# Reading a minibinder interface on a deazaflavin-dependent oxidoreductase

The surface our binder covers is a patchwork: a helix near the target's N-terminus, some exposed strand, and several loops and short helical stretches, with greasy side chains set among glycines and charged groups. It belongs to a nitroreductase family deazaflavin-dependent oxidoreductase from Chloroflexota. The binder is a helical miniprotein of 63 residues.

Target: MTDEIGEQLAGWGIAVRIETRGRVSGRPVAVAVGFIEESDGSLLVAAGDPNAGWARNLEADPGCRVTVGDRSWDAVAEPLDGREAARAVTGLILRYGTPAERLGRGPAFRLHPAGDGEVESGHESGV

Starting binder: SIEEYFSSGEFGNNPPAAALVAARFLRRNGKKPTDEQKEFLKKVLKYYDLSEEVRKEILEVLQ

Folding the sequences together gives this model.
Amino acid sequence: MTDEIGEQLAGWGIAVRIETRGRVSGRPVAVAVGFIEESDGSLLVAAGDPNAGWARNLEADPGCRVTVGDRSWDAVAEPLDGREAARAVTGLILRYGTPAERLGRGPAFRLHPAGDGEVESGHESGV
Amino acid sequence: SIEEYFSSGEFGNNPPAAALVAARFLRRNGKKPTDEQKEFLKKVLKYYDLSEEVRKEILEVLQ
Repeated sequence: MTDEIGEQLAGWGIAVRIETRGRVSGRPVAVAVGFIEESDGSLLVAAGDPNAGWARNLEADPGCRVTVGDRSWDAVAEPLDGREAARAVTGLILRYGTPAERLGRGPAFRLHPAGDGEVESGHESGV
Repeated sequence: SIEEYFSSGEFGNNPPAAALVAARFLRRNGKKPTDEQKEFLKKVLKYYDLSEEVRKEILEVLQ
């Protein structure tokens, strides 16, 4: 039920599914969280817990794969500074109705698209 | 409480939280739920004990 629900929310465009690399395990770890899509195609996301595994994974390895609707792409996470983090949290609260005190307790990121236009020979296995 | 539903910020492991966020998203963006989304919301209403506040928000979207 739980992993399936995250995939449903992402497929509906309501949440972003973020697949991070587990720093300890090396295995993929996926979550579904709220997001704001910026005009440049990047996504703003925030953790409600400073110890959230997906956020710690991004701090250790910023590469991730994101899914919204029927689109998936590779992205690179950039930690947001205090001002940008506050703006992201405020926007997420307005969009989703999430209590501010929870989202503001953890890190926030901008997920930059990693250039999906290089698919022809840019696959990790194809390089 | 609503805080309990959103404490993690992760929706995929909390069906009541997922349903609430979906309902709020649809309402705030002026969107009607698809048949698949209605079925999900109804399933959560049926199988989970929800606070009156959460139940009301989900039902408003289903009208």

Every structure and effect described here is computed, not measured. Each mutant is compared with the parent sequence, meaning the best design so far, and all substitutions are in the binder.

## 1. R28->I + K31->I

R28, in the binder's second helix, hydrogen bonds to the backbone of target L94 and rests against target Y96. K31, in a loop, has no consistent contact. How does this pair change affinity?

Prediction: It probably raises it, and this mutant becomes the parent sequence.

I28 only grazes target L94 through G97, and I31 stays off the interface. Binder N29 gains a hydrogen bond to the backbone of target R95, while binder V21 leaves Y96. A compact side chain at 28 may let the helix settle differently, but neither substitution is tested alone.

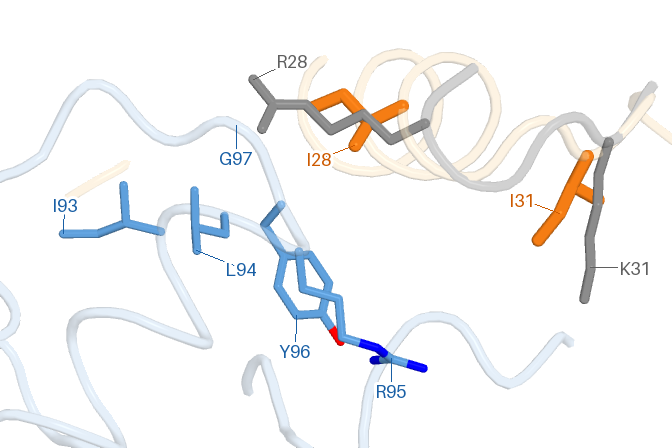
R28->I + K31->I near target I93 to G97, with old side chains in gray, new ones in orange and target residues in blue. Throughout, dashed lines are the polar contacts of just the one model drawn; the description keeps to bonds found in a majority of the models.

## 2. F11->Y + Q37->M

Binder loop residue F11 touches target I5, G6, L9, A15 and V33, with a backbone hydrogen bond to D3. Q37, in the third helix, lies against target W12. Is the pair good or bad for binding?

Prediction: Neither, so the parent sequence stays.

Y11 keeps L9 and V33 and pairs its backbone with target A32, while M37 still meets W12. Both replacements seem similar enough in shape to do the old jobs.

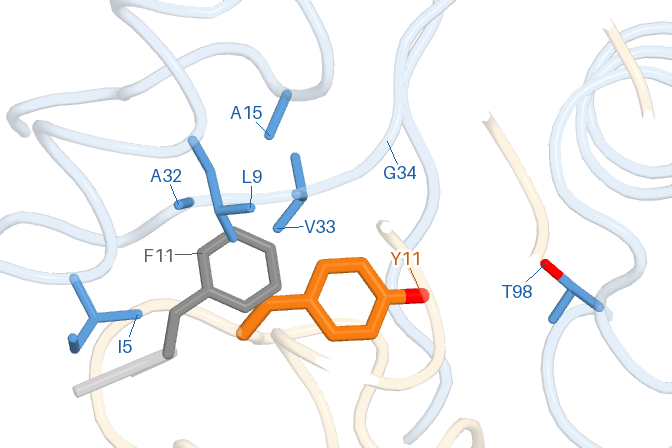
F11->Y among target I5, L9, A15, A32 and V33.

## 3. F11->V + F25->Q + Q37->V

Binder F11 and Q37 sit as before, and F25, in the second helix, nestles against target I14, R95 and Y96. In short, what effect should we expect from replacing all three?

Prediction: Binding is expected to diminish sharply.

No reliable bound arrangement emerges. Removing two aromatic rings plausibly costs too much hydrophobic contact, though the blame cannot be divided.

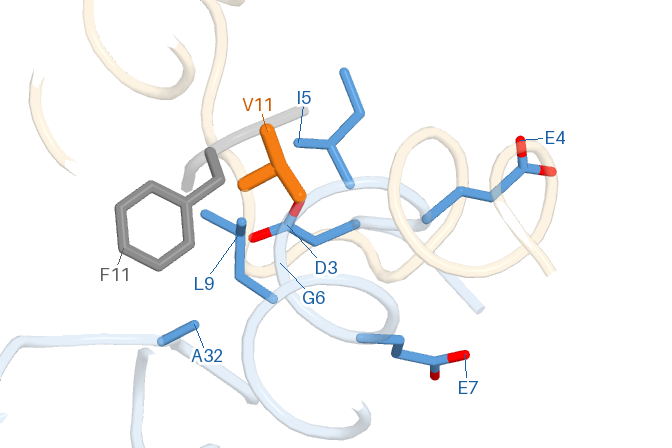
F11->V near target I5, G6, L9 and A32, with the mutant laid onto the earlier design's pose.

## 4. Y5->A + E10->K + F25->I

Y5, in the binder's first helix, brushes target L9, and loop residue E10 brushes target D3. F25 contacts target I14, R95 and Y96. Does this trio hurt or help?

Prediction: It hurts badly.

The binder's placement becomes uncertain. F25 has the most contact to lose, which makes it a suspect, but the charge reversal or the missing tyrosine could also matter.

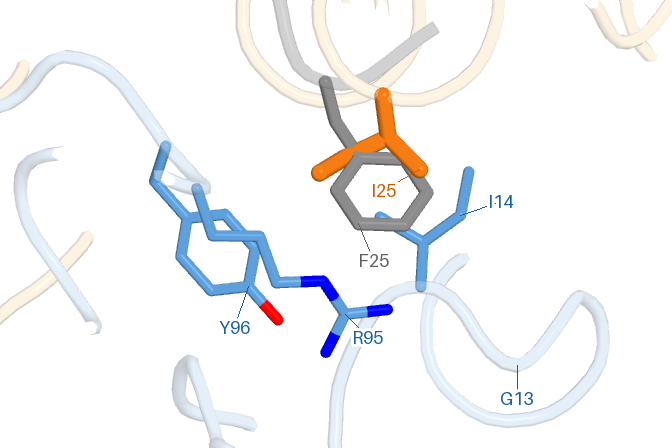
F25->I beside target G13, I14, R95 and Y96.

## 5. F25->M

Here only the binder's ring against target I14, R95 and Y96 changes. Does methionine improve binding?

Prediction: No, it makes binding much worse.

This single substitution leaves no trustworthy pose. Methionine is hydrophobic and fairly large, so greasiness alone appears insufficient. The site probably favors the flat, rigid face of phenylalanine.

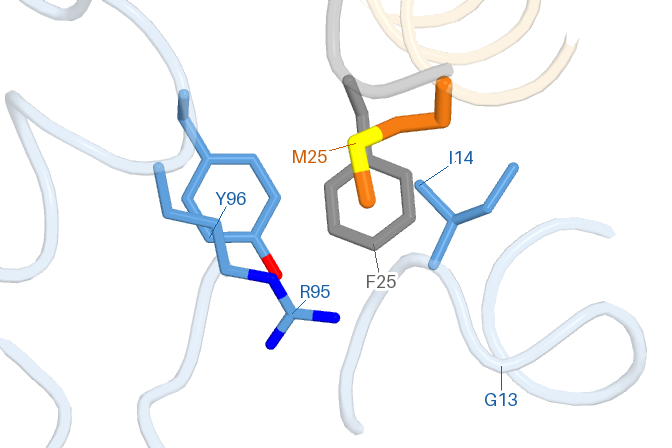
F25->M beside target G13, I14, R95 and Y96.

## 6. S7->K

S7, just past the binder's first helix, sits against target G48. How does lysine here change affinity?

Prediction: It probably leaves it unchanged, and the parent sequence stays.

K7 makes a backbone hydrogen bond to target R102. Binder A18 and V21 pick up target L9 and Y96, while binder E3 approaches the like-charged target E101. The shifts seem to add up to little.

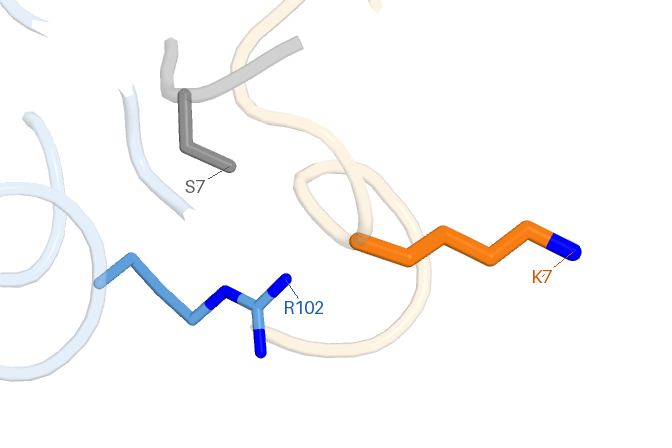
S7->K near target R102, with the old binder laid onto the new pose.

## 7. Y5->L + S7->V + F25->I

In the binder, Y5 grazes target L9, S7 meets G48, and F25 lies against I14, R95 and Y96. Are three aliphatic replacements good or bad for binding?

Prediction: Very bad.

Again there is no dependable pose. F25->I is shared with mutant 4, which points toward the lost ring without isolating it.

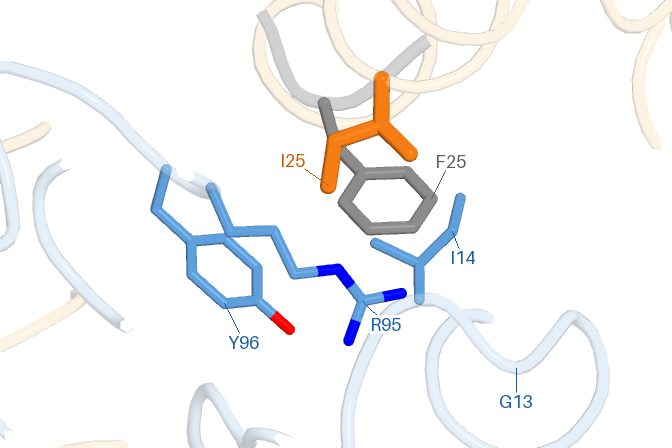
F25->I with target G13, I14, R95 and Y96.

## 8. F25->V

Valine is a small, branched replacement for the binder ring that touches target I14, R95 and Y96. What is its expected effect?

Prediction: It is expected to diminish binding.

V25 still reaches I14 and Y96 but loses R95, and binder N29 loses its hydrogen bond to that residue's backbone. The ring may help hold this stretch of the target close. The contacts do not explain why valine does less damage than methionine.

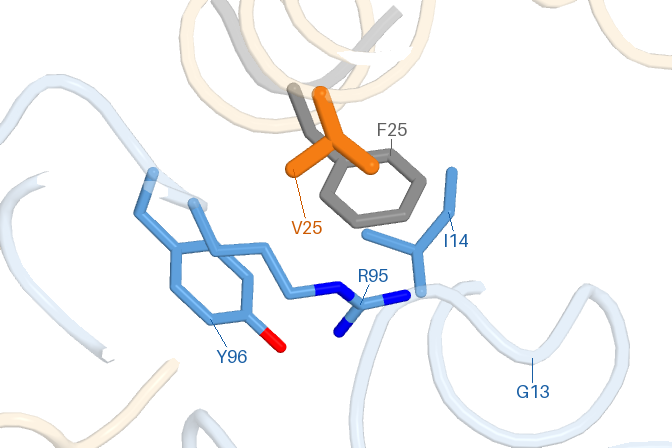
F25->V beside target G13, I14, R95 and Y96.

## 9. Y5->M + G9->Y + F25->V

Binder loop residue G9 forms a backbone-to-backbone hydrogen bond with target A32. Y5 skims target L9, and F25 has its I14, R95 and Y96 contacts. Does the combination hurt or help?

Prediction: It hurts a great deal.

Y9 leans on target V33 without the A32 bond, and M5 makes no lasting contact. V25 and N29 again let go of target R95. The drop exceeds that of F25->V alone, suggesting the other substitutions add a cost here.

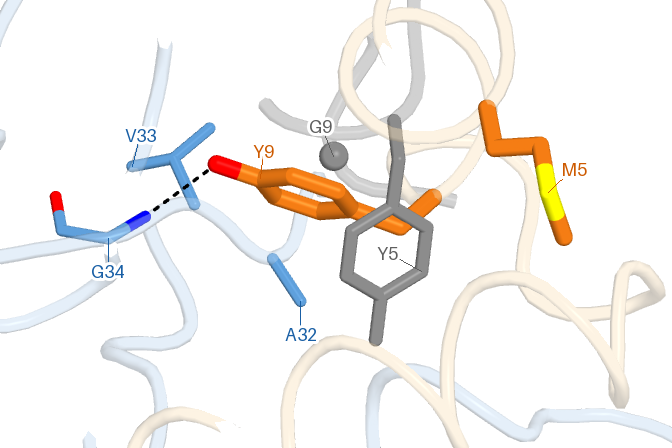
G9->Y + Y5->M near target A32, V33 and G34, with the old binder laid onto the new pose.

## 10. G9->Y + E36->M

Binder G9 pairs with the backbone of target A32. E36, in the third helix, both rests on and hydrogen bonds to target W12. Does replacing them improve binding?

Prediction: No, it is roughly neutral, and neither substitution is kept.

Y9 now lies against target G34, T98 and L103, while M36 only skims W12. New packing may offset the lost hydrogen bonds, or those bonds may contribute little.

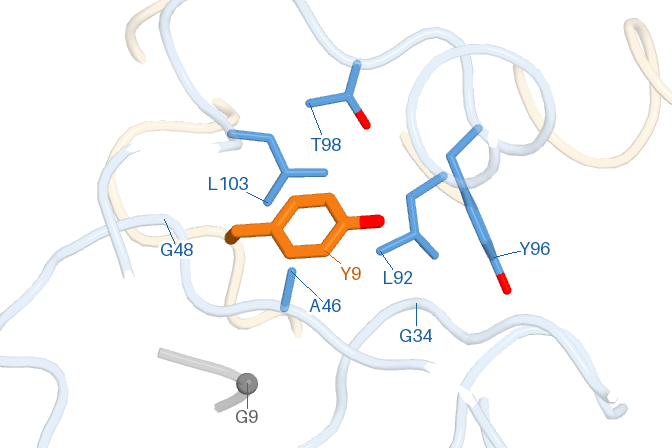
G9->Y near target G34, T98 and L103, with the old binder laid onto the new pose.

## 11. E36->W

This substitution puts a tryptophan where binder E36 packs and hydrogen bonds against target W12. How does it change affinity?

Prediction: It probably lowers it severely.

No convincing complex forms. Since mutant 10 gives up the same hydrogen bond with little net effect, bulk is the likelier problem: there may be no room for another indole beside W12.

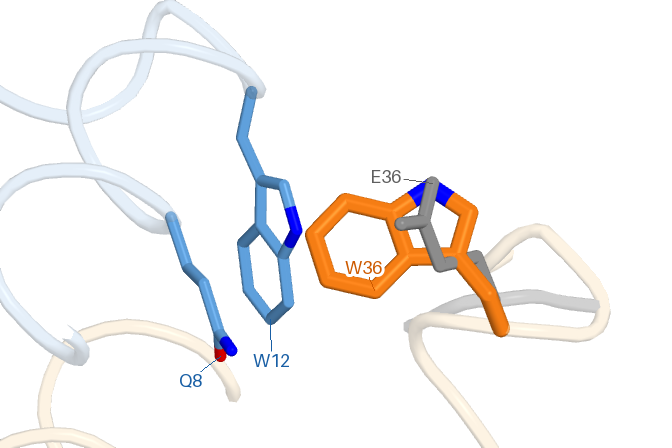
E36->W next to target Q8 and W12.

## 12. F6->Y

F6, in the binder's first helix, contacts target G34, Y96 and L103. Is adding a hydroxyl good or bad for binding?

Prediction: Neither, so F6 stays.

Y6 sits against target T98 and P99, and binder S7 meets target R102. The starting design has these same contacts, so this end of the binder seems to have more than one workable placement.

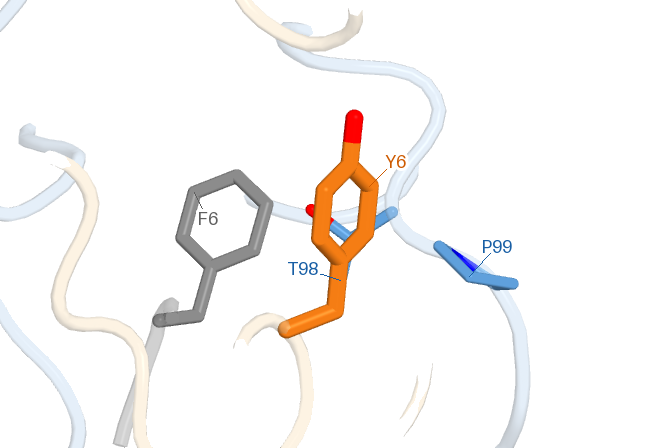
F6->Y beside target T98 and P99, with the old binder laid onto the new pose.

## 13. S8->N

Binder loop residue S8 makes only glancing contact with target V31 and W54. Briefly, what should asparagine do?

Prediction: It is expected to enhance binding, and this mutant becomes the parent sequence.

N8 packs against target G48 and D49 and forms a backbone-to-backbone hydrogen bond with G48, although binder F11 loses target L9. Asparagine suits polar turns and may favor a loop shape that presents its backbone to the target.

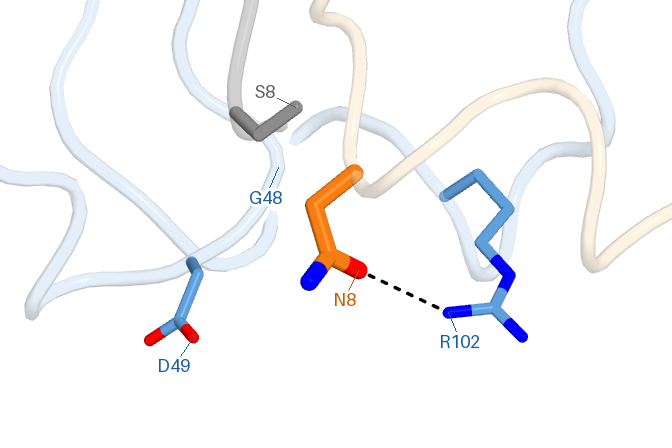
S8->N near target G48, D49 and R102, with the old binder laid onto the new pose.

## 14. N13->T

N13, in the loop before the binder's second helix, has no regular partner on the target. Does threonine hurt or help?

Prediction: Neither, and the parent sequence is unchanged.

T13 also stays clear of the target, as might be expected for a polar swap away from the interface.

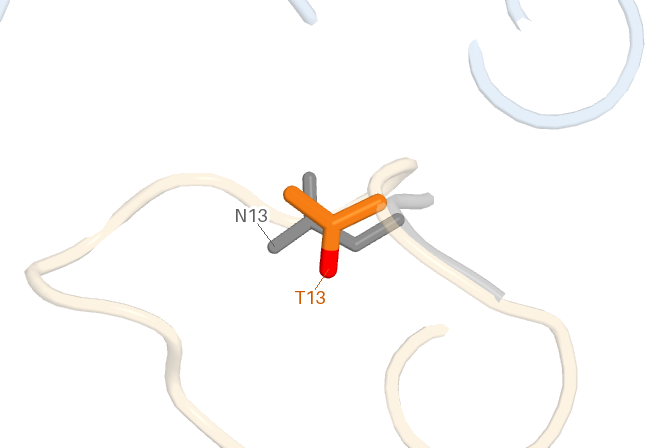
N13->T, with no target residue close enough to be drawn.

## 15. R27->K + E36->D + E53->S

Binder R27, in the second helix, and E53, in the fourth, make no persistent target contact. E36 packs and hydrogen bonds against target W12. Does this set improve binding?

Prediction: No, it makes binding worse.

The shorter D36 hardly reaches W12, K27 and S53 remain off the interface, and binder N8 loses its bond to target G48. Serine could weaken the fourth helix, but the cause is not isolated.

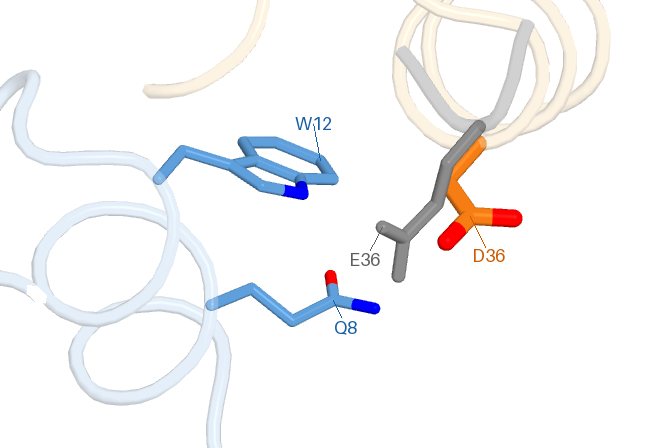
E36->D next to target Q8 and W12.

## 16. N13->T + R27->K + E36->D

Of these binder residues, only E36 consistently touches the target, at W12. How does this regrouping of familiar substitutions change affinity?

Prediction: It probably raises it, and all three enter the parent sequence.

D36 again just grazes W12, and T13 and K27 have no steady partners. Elsewhere, binder E10 gains packing on target V31, and binder I28 on target R95. The benefit looks indirect, and the contacts do not reveal its source. Evidently E36's hydrogen bond is dispensable in this setting.

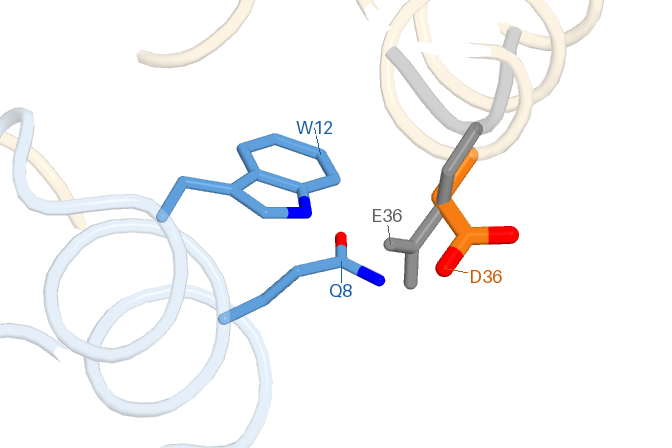
E36->D with target Q8 and W12.

## 17. P15->W + Q37->Y + F40->T

P15, at the start of the binder's second helix, touches target I5. Q37 and F40, in the third, both lie against target W12. Is replacing all three good or bad for binding?

Prediction: Very bad.

The binder finds no reliable position. Two added rings may crowd the target's first helix while threonine removes cover from W12, but any of the three could be responsible.

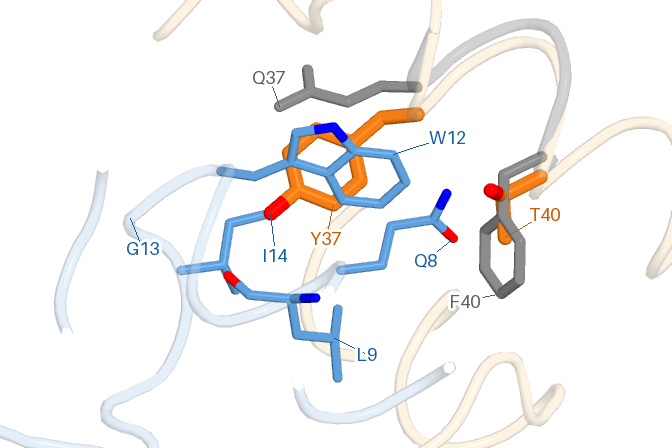
Q37->Y + F40->T near target Q8, L9 and W12, with the mutant laid onto the earlier design's pose.

## 18. E4->D + F11->V

E4, in the binder's first helix, has no stable contact. In this parent sequence, F11 packs against target V33, G34 and Y96 and pairs its backbone with A32. What effect should we expect?

Prediction: Binding is expected to diminish.

V11 keeps the backbone bond and touches L9, A32 and V33, but misses G34 and Y96. Binder N8 shifts from target G48 and D49 toward A52 and W54. D4 gains a salt bridge with target R102, which apparently cannot make up for the smaller side chain and shifted loop.

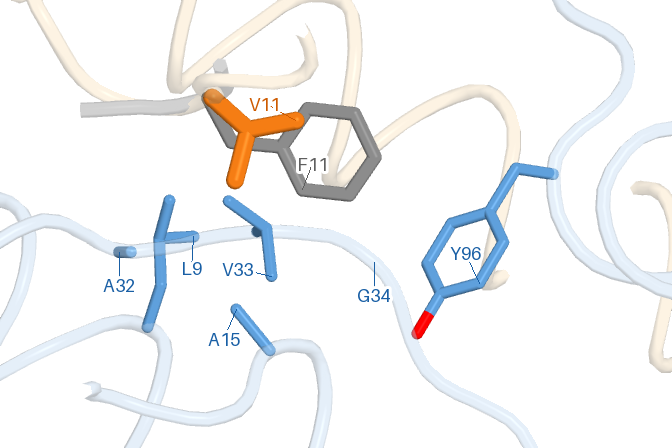
F11->V among target L9, A32, V33, G34 and Y96.

## 19. E3->L + I28->S

E3, in the binder's first helix, lies against target P99, R102 and the like-charged E101, with a backbone hydrogen bond to R102. Binder I28 packs against target R95 and Y96. Does the pair hurt or help?

Prediction: It hurts considerably.

L3 touches target T98, P99 and R102 without that hydrogen bond, and S28 loses steady contact. Binder F6 leaves target G97 and R102, and binder N8 loses its G48 bond. Any relief of charge repulsion seems outweighed, though the two substitutions cannot be separated.

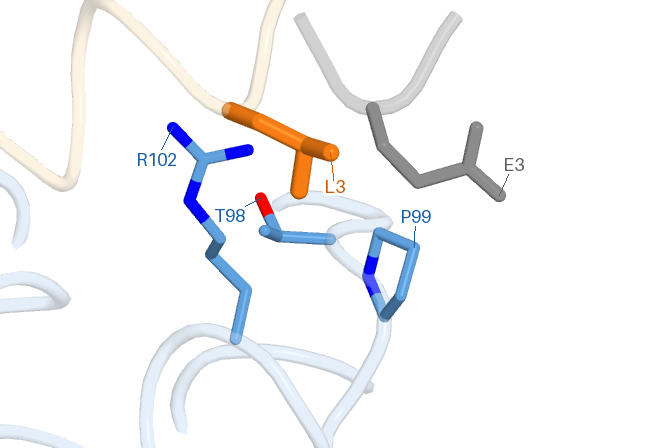
E3->L near target T98, P99 and R102, with the old binder laid onto the new pose.

## What this target wants

The best design is mutant 16, carrying S8->N + N13->T + R27->K + R28->I + K31->I + E36->D. It is predicted to bind far better than the starting binder, with a confidently modelled interface.

Final binder: SIEEYFSNGEFGTNPPAAALVAARFLKINGIKPTDDQKEFLKKVLKYYDLSEEVRKEILEVLQ

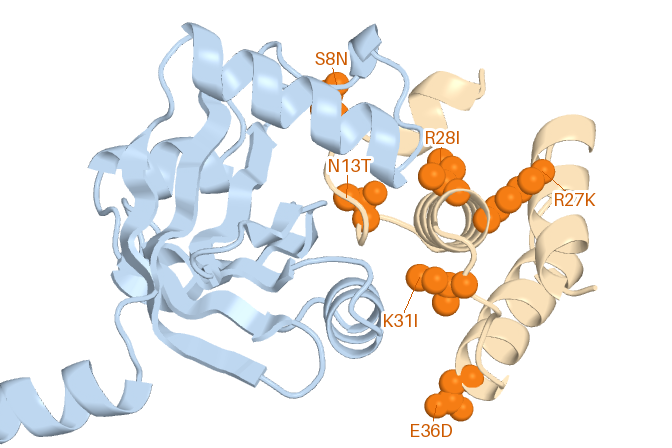
The final complex, with the target in pale blue, the binder in pale orange and side chains that differ from the start as orange spheres.

The predictions most clearly favor phenylalanine at binder position 25, against target I14, R95 and Y96. Every mutant lacking it fares worse. Nearby, binder R24 and N29 hydrogen bond to the backbone of target G97 and R95, and isoleucine at 28 adds packing, though its own contribution is never isolated.

In the binder's first loop, the predictions favor asparagine at 8, by target G48 and D49, and probably an aromatic ring at 11, by target V33. Both positions also pair with the target's backbone. Binder position 6 accepts phenylalanine or tyrosine near target T98 and P99.

Along the target's first helix, the best design keeps binder P15 on I5, A18 on L9, and Q37 and F40 on W12, with a short aspartate at binder position 36. The predictions argue against tryptophan at 36 and against aliphatic stand-ins at 25, and they counsel caution about shrinking 11, 28 or 40.